# Designing a minibinder against YceD

The target is the large ribosomal RNA subunit accumulation protein YceD, from a Gammaproteobacteria bacterium.

Target sequence: MRDKLRNSYQVQKEVTRNGCFEGEISLAETKRLDELLLGSEFDRKGRKIAVSFEFSRNEYGIPMIMGSLETSLELECQRCLKALELPLQLDFKLMIDASDEIISNSDMDTIYSKDGYIDIIELVEDELLLAIPLVATHDDTACNEDWKAGQAESEANARENPFAVLQQLKTTD

Starting binder: SEEVARLYRIFELYYPPAIRDAAHIKLLIELYEKRKIGNSEELKNKIIEMYERAKKLYKKAYEIMKLFRAKLLEEMEREAQ

Modelled complex:
């Protein structure tokens, strides 16, 4: 039986009892993703992230959290710049506070608790952040073809170094 | 004018996506620093590819801005006659 979702979990406690949790959070709670997503805060309030996870220890006694999440993100299509709906279903399996020796022998990610606690909102944000694809485009050529036809020649002629602005922003010494 | 408005719409093709890529890169670098990534090479390659893409988008936005300015000056000179 899975317990009701909370935001914060004491790792030692939950690992000892093999705590299991499920529930939903609002996409509006994952505020760090706001910069990457389309839609208003009101639109994100209406979108849910289904979360299910459990705590355990691995064969070396290292605390673990594993589970899944399911949601749909509204992104900007990188071809036509119009709304793209990206359904996501993810599984995660993470070590918690693993030592450097164990880390060097594993392909599994390690997260670190803060004062013995983990924040599920931050974890969900991080998993979604990693899951957003490098290229997010509609599957077909149905992106606004009239707009694309008119833009193709200008695009070819105007491609330049877009990082000139970014270099100014990044060099804050 | 219609031409100026058109150039602004073309600018919107490249500048906002470049800014979004930069924000995404920043968040991925922060994540890389706070979490030990098991397959770090894949994440590094993703960040590099995003960086190269953002560079091209900013370059295009910059050139469109130059075209916008040149077009605007031409129209102002023509209408002043």
């Amino acid at each position: 039986m899975r317990d009701k979702l909370r935001n914060s979990y004491q790792v030692q406690k939950e690992v000892t009892r093999n705590g299991c949790f499920e529930g939903e959070i609002s996409l509006a709670e994952t505020k760090r993703l706001d910069e990457l997503l389309l839609g208003s805060e009101f639109d994100r309030k209406g979108r849910k992230i289904a979360v299910s996870f459990e705590f355990s220890r691995n064969e070396y006694g290292i605390p673990m959290i594993m589970g899944s999440l399911e949601t749909s993100l509204e992104l900007e299509c990188q071809r036509c710049l119009k709304a793209l709906e990206l359904p996501l279903q993810l599984d995660f399996k993470l070590m918690i506070d693993a030592s450097d020796e164990i880390i060097s022998n594993s392909d599994m990610d390690t997260i670190y608790s803060k004062d013995g606690y983990i924040d599920i909102i931050e974890l969900v944000e991080d998993e979604l952040l990693l899951a957003i694809p490098l290229v997010a485009t509609h599957d077909d050529t149905a992106c606004n073809e009239d707009w694309k036809a008119g833009q193709a020649e200008s695009e070819a002629n105007a491609r330049e170094n877009p990082f000139a602005v970014l270099q100014q922003l990044k060099t804050t010494d | 004018s219609e031409e100026v408005a058109r150039l602004y719409r073309i600018f919107e093709l490249y500048y906002p996506p470049a800014i979004r890529d930069a924000a995404h890169i920043k968040l991925l670098i922060e994540l890389y620093e706070k979490r030990k990534i098991g397959n770090s090479e894949e994440l590094k390659n993703k960040i590099i590819e995003m960086y190269e893409r953002a560079k091209k988008l900013y370059k295009k936005a910059y050139e469109i801005m130059k075209l916008f300015r040149a077009k605007l000056l031409e129209e102002m000179e023509r209408e002043a006659q």

All structures here are computer models, and every binding outcome is a prediction drawn from them, not a measurement.

## Along the two helices

Trial 1 makes two substitutions in the binder, Leu27→His in helix 1 and Glu49→Ala in helix 2, and predicted affinity rises. Leucine lay against target Leu36 and Leu129. Histidine keeps Leu129 and hydrogen bonds to the backbone of target Arg32, so its polar ring may suit this partly greasy site. Ala49, like the glutamate, touches target Leu134. The pose also shifts, which obscures the credit, and the pair becomes the current lead.

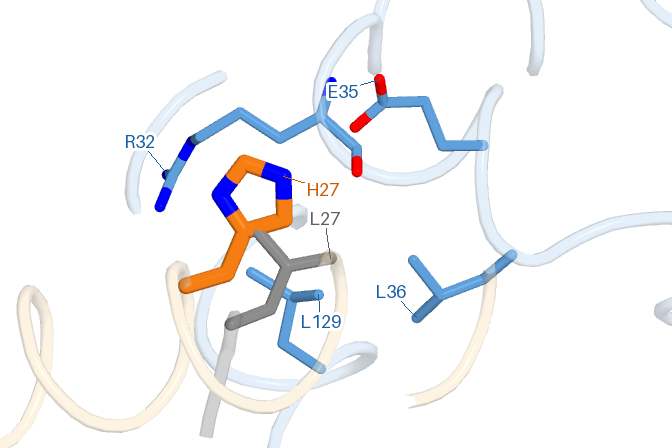
Leu27→His beside target Arg32, Glu35, Leu36 and Leu129, with the old side chain gray, the new one orange and target residues blue. Here and below, any dashes link polar atoms that lie close in one sampled model; some don't hold up in repeat predictions, and the text doesn't count them.

Trial 2 combines Glu3→Arg and Arg20→His in helix 1 with Leu67→Lys in helix 2. It badly underperforms in silico, with no reliable pose. Glu3 only grazed the target, but Arg20 had a salt bridge to target Glu76, and Leu67 rested on target Leu166. Weakening that charge pair or charging a hydrophobic contact could be responsible.

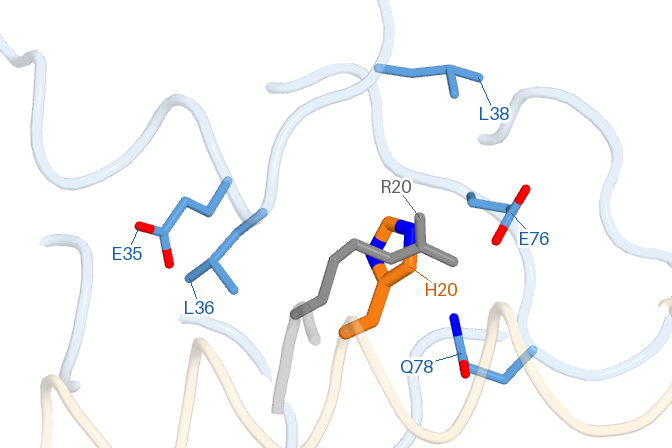
Arg20→His near target Glu35, Leu36 and Glu76.

Trial 3, Leu13→Gln in helix 1 and Met50→Gln in helix 2, is predicted to destabilize the complex greatly. Position 13 trades a backbone hydrogen bond with target Arg159 for one to the Glu160 backbone, while binder Tyr14 loses its bonds to that stretch. Gln50 still meets target Leu134, probably a poorer partner for an amide than for methionine.

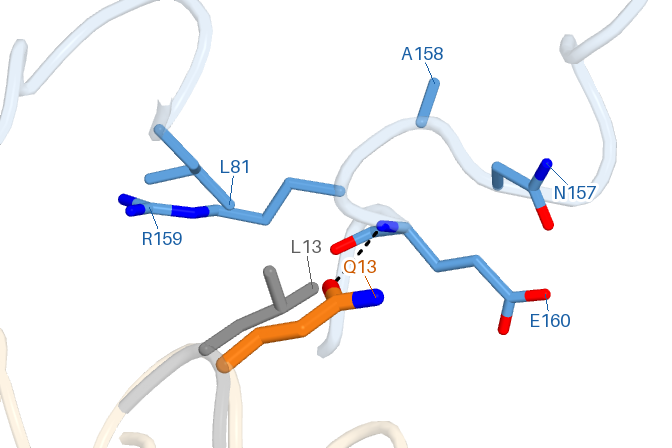
Leu13→Gln with target Leu81 and Asn157 through Glu160.

Trial 4 brings His27→Tyr, Leu28→Met and Leu31→Lys to helix 1, and Lys60→Glu to helix 2. Predicted affinity falls sharply, and the binder cannot be placed with confidence. The three helix 1 residues together covered target Leu129 and Leu130, a patch unlikely to welcome lysine's charge. Lys60 bonded to the target backbone at Arg159 and Glu160, where glutamate might be repelled.

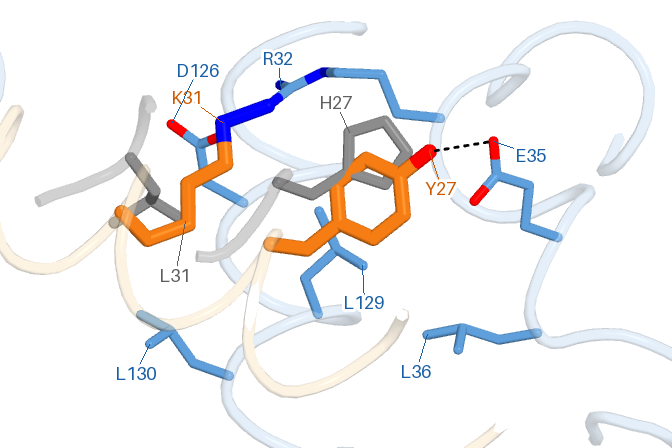
His27→Tyr and Leu31→Lys facing target Arg32, Asp126, Leu129 and Leu130.

In trial 5, His27→Tyr and Leu31→Gln join Lys36→Arg in the loop between the helices. The variant falls far short in silico, and its pose is uncertain. Tyrosine may be too large for histidine's place beside target Arg32, and glutamine offers target Leu130 less nonpolar surface. Lys36 had lain against target Ile103 and Tyr112.

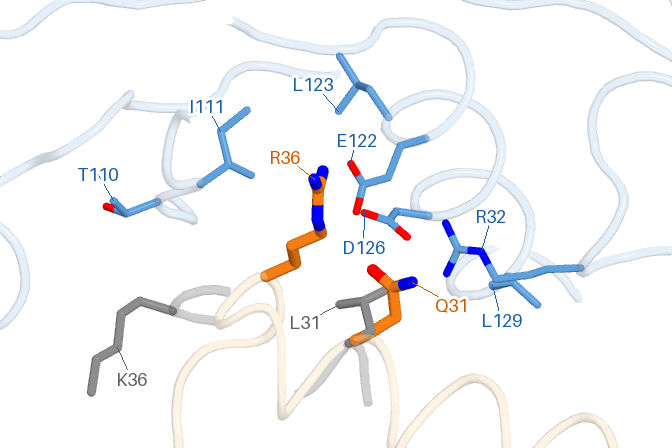
Lys36→Arg and Leu31→Gln, overlaid on the earlier pose, near target Thr110, Glu122 and Asp126.

## Helix 1 and the strand around target Glu76

Trial 6 makes Pro16→Arg and Arg20→Phe in helix 1, with Lys46→Arg and Glu63→Ala in helix 2, and outperforms the current lead in silico. Proline had no lasting contact, whereas Arg16 touches target Leu81 and takes over the Glu76 salt bridge from position 20. There, phenylalanine lies against target Leu36 and Gln78. Arg46 keeps lysine's hydrogen bonds to the target backbone at Leu130 and Ile132, and Ala63 newly meets target Ser154.

The pose shifts, bringing binder Leu13 onto target Cys80 and Leu81. Giving the charge pair and the hydrophobic contact separate residues may help, though no substitution is isolated. All four carry forward.

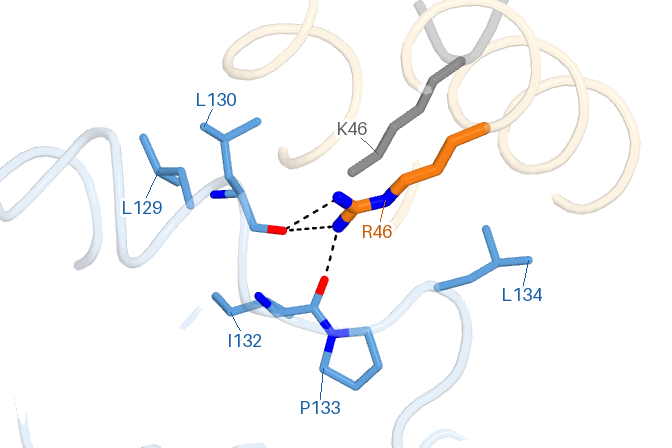
Lys46→Arg beside target Leu130, Ile132 and Leu134.

With trial 7, Phe20→His, Ile37→Glu in the loop and Lys66→Leu in helix 2, predicted affinity falls. His20 keeps target Leu36 and adds hydrogen bonds to its backbone and to Gln78. Leu66 reaches target Phe163, where lysine had only brushed Asn157. But Glu37 puts an acid in isoleucine's place against target Asp109, and binder Arg35 loses its salt bridge there, suggesting an electrostatic cost.

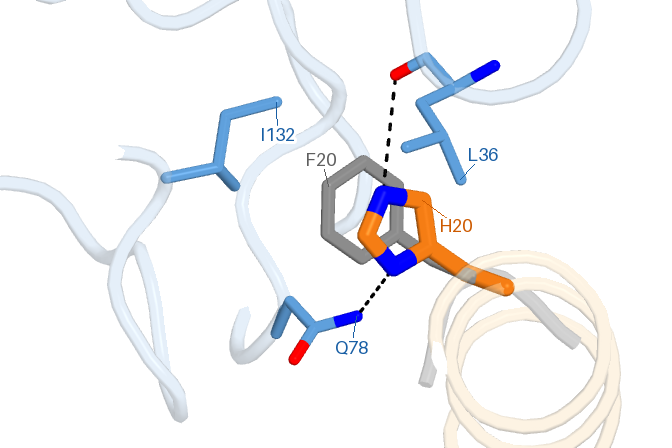
Phe20→His among target Leu36, Gln78 and Ile132.

Trial 8 tries Leu7→Ile and Ile10→Val in helix 1, Asn39→Tyr in the loop and Ala49→Leu in helix 2. The complex is predicted to be much less stable. Tyr39 gains a hydrogen bond to target Asp109, and Leu49 skims target Leu134. However, position 7 loses its faint contact, and the shorter Val10 leaves target Gly150, as does binder Tyr14. The shifted pose seems to loosen the start of helix 1.

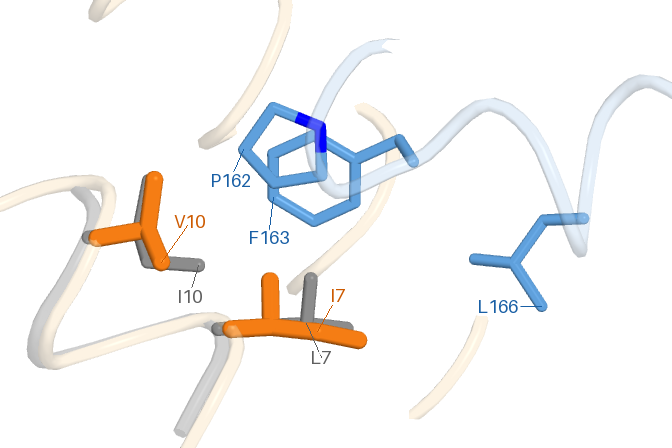
Ile10→Val and Leu7→Ile, with the old binder overlaid on the new pose, near target Pro162, Phe163 and Leu166.

Trial 9 introduces Leu13→Met, Phe20→Leu and, in the loop, Arg35→Ala. Predicted affinity plunges, and no dependable pose emerges. The first two stay hydrophobic but change shape against target Leu81 and Leu36. Alanine is more drastic, since Arg35 lay along target Leu94 and Ile111 while pairing with Asp109, Asp126 and Glu127. That loss is a likely contributor.

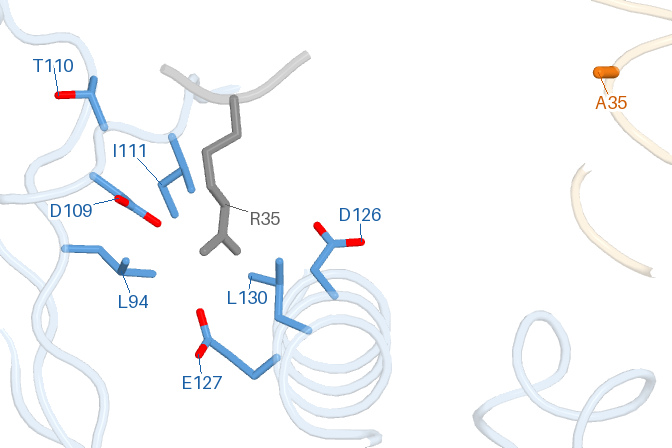
Arg35→Ala, overlaid on the earlier pose, among target Leu94, Asp109, Ile111, Asp126 and Glu127.

Trial 10 stays in helix 1 with Glu12→Asp, Pro17→Phe and Phe20→Ser, and underperforms by a wide margin in silico. Asp12 gives up a faint touch on target Leu81. Phe17 adds target Glu76 to proline's contacts with Gln78 and Leu81, but binder Arg16 leaves Leu81. Serine hardly reaches target Leu36, so a ring at 17 apparently cannot replace the one at 20.

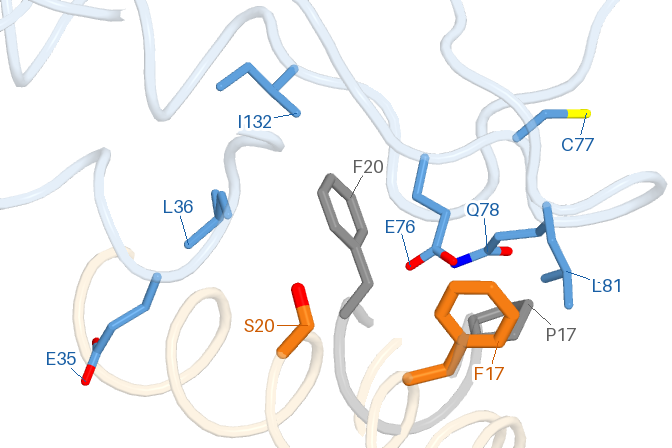
Pro17→Phe and Phe20→Ser near target Leu36, Glu76, Gln78 and Leu81.

## The binder's loop and its flanking helices

Trial 11 comprises His24→Asn in helix 1, Gly38→Asn in the loop and Leu67→His in helix 2, and is predicted to destabilize the complex severely. His24 fitted against target Leu36 and Ile132 and bonded to the Leu129 backbone, while the smaller asparagine makes only glancing contact. Asn38 gains a bond to the target's Asp107 backbone, and His67 keeps target Asn157 but loses Glu153. The new bond seemingly cannot offset the poorer fit.

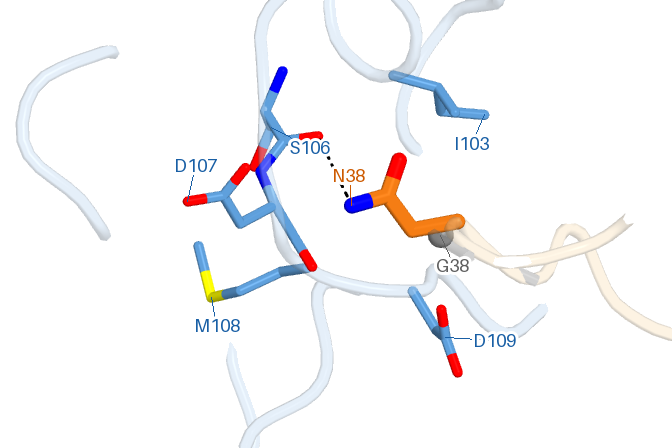
Gly38→Asn beside target Ser106 through Asp109.

Trial 12 changes Leu28→Ile and Leu31→Gln in helix 1, and Leu43→Ile in helix 2. Predicted affinity drops steeply, leaving the pose in doubt. All three leucines converged on target Leu130. Isoleucine branches nearer the backbone and glutamine is polar, so this hydrophobic cluster probably fits less well.

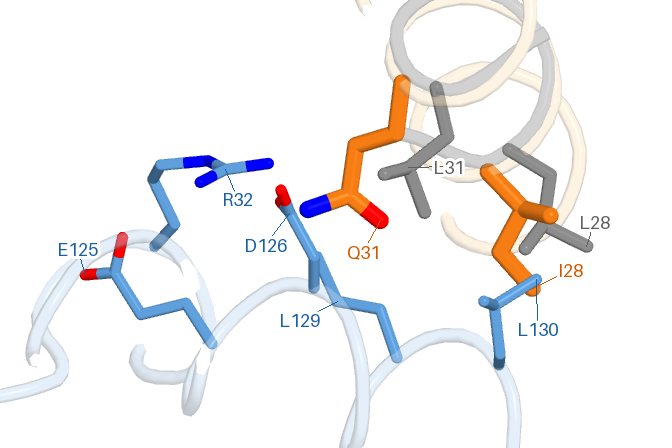
Leu31→Gln and Leu28→Ile, overlaid on the earlier pose, facing target Asp126, Leu129 and Leu130.

Trial 13, Arg35→Glu and Lys36→Arg in the loop plus Met50→Ile in helix 2, performs far below the current lead in silico. Glu35 abandons arginine's acidic pocket, as charge repulsion would suggest, and merely grazes target Tyr112. Arg36 finds salt bridges with target Glu122 and Asp126, but lysine's place on Ile103 and the backbone bond to Thr110 are lost. Ile50 stays on target Leu134.

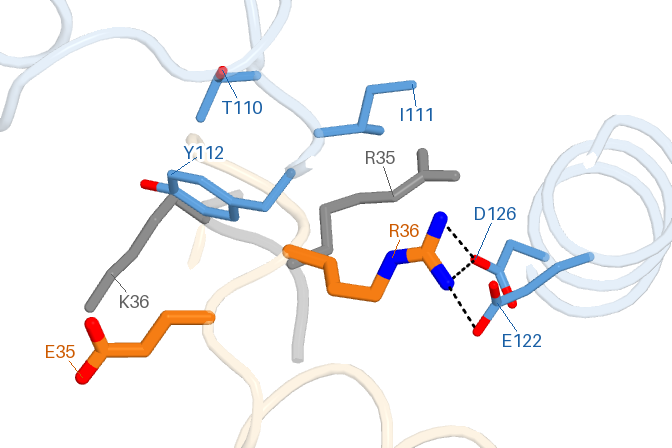
Lys36→Arg and Arg35→Glu, with the old binder overlaid on the new pose, near target Tyr112, Glu122 and Asp126.

## The surface around target Leu130, Leu134 and Leu81

Trial 14 makes Asp21→Ile in helix 1, with Leu43→Phe and Leu73→Glu in helix 2, and is predicted to stabilize the complex. Their contacts hardly explain why: position 21 still only brushes target Gln78 and Leu134, position 43 stays on target Leu130, and position 73 has no lasting partner.

Nearby, binder Leu28 gains target Leu129 and binder Arg53 gains Leu134, perhaps reflecting a snugger hydrophobic fit. Binder Arg35 loses its bridge to target Asp126, so that pairing appears dispensable. This becomes the current lead.

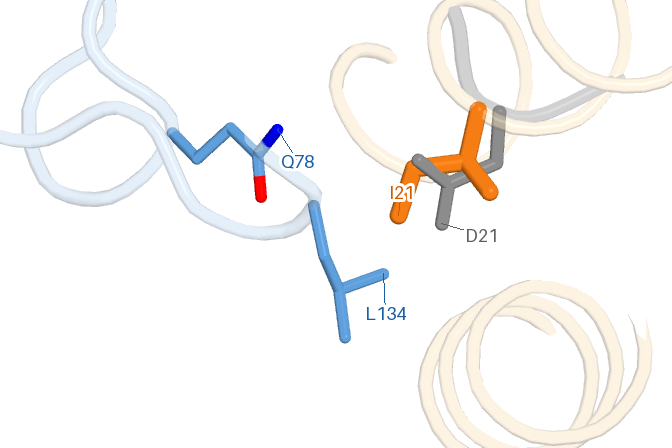
Asp21→Ile near target Gln78 and Leu134.

In trial 15, Leu13→Glu in helix 1 and Asn39→Leu in the loop send predicted affinity far down. Leu13 nestled against target Cys80, Leu81 and Asp146. Glutamate keeps only Leu81, plausibly because its charge suits neither a greasy site nor a neighboring aspartate. Leu39 loses asparagine's slight touch on target Asp107, and the pose shifts.

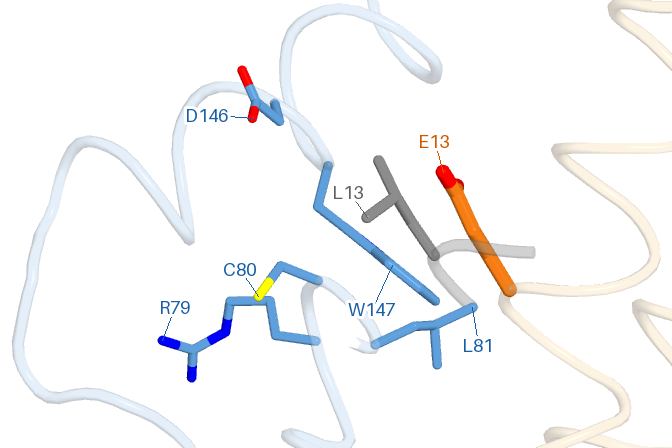
Leu13→Glu with target Cys80, Leu81, Asp146 and Trp147.

## The whole interface

The best design comes from trial 14 and also carries the substitutions of trials 1 and 6. It far outperforms the starting binder in silico, with a confidently modeled interface.

Final binder: SEEVARLYRIFELYYRPAIFIAAHIKHLIELYEKRKIGNSEEFKNRIIAMYERAKKLYKKAYAIMKLFRAKLEEEMEREAQ

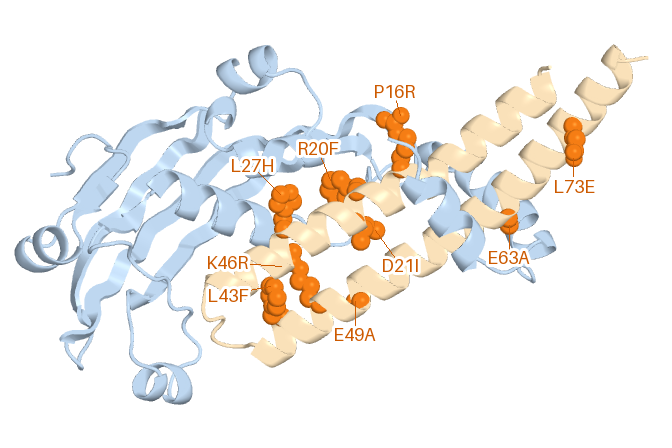
The final complex, with the target pale blue, the binder pale orange and side chains that differ from the start as orange spheres.

Since substitutions always came in groups, preferences at single positions remain inferences. The predictions favor a hydrophobic center, with binder Leu28, Leu31 and Phe43 around target Leu130, Phe20 on target Leu36 and Ile132, Met50 on target Leu134, and Leu13 on target Cys80 and Leu81. Binder His24 and His27 suit sites that offer both nonpolar surface and backbone hydrogen bonds.

Around this center, the models favor positive charge. Binder Arg16 pairs with target Glu76, binder Arg35 pairs with target Asp109 and Glu127, and binder Arg46 bonds to the target backbone. Binder Lys36 holds the loop along target Ile103, Thr110 and Tyr112.

The predictions argue against polar residues at binder positions 13 and 31, smaller side chains at 20 and 24, tyrosine at 27, losing the arginine at 35, and acids facing target Asp109.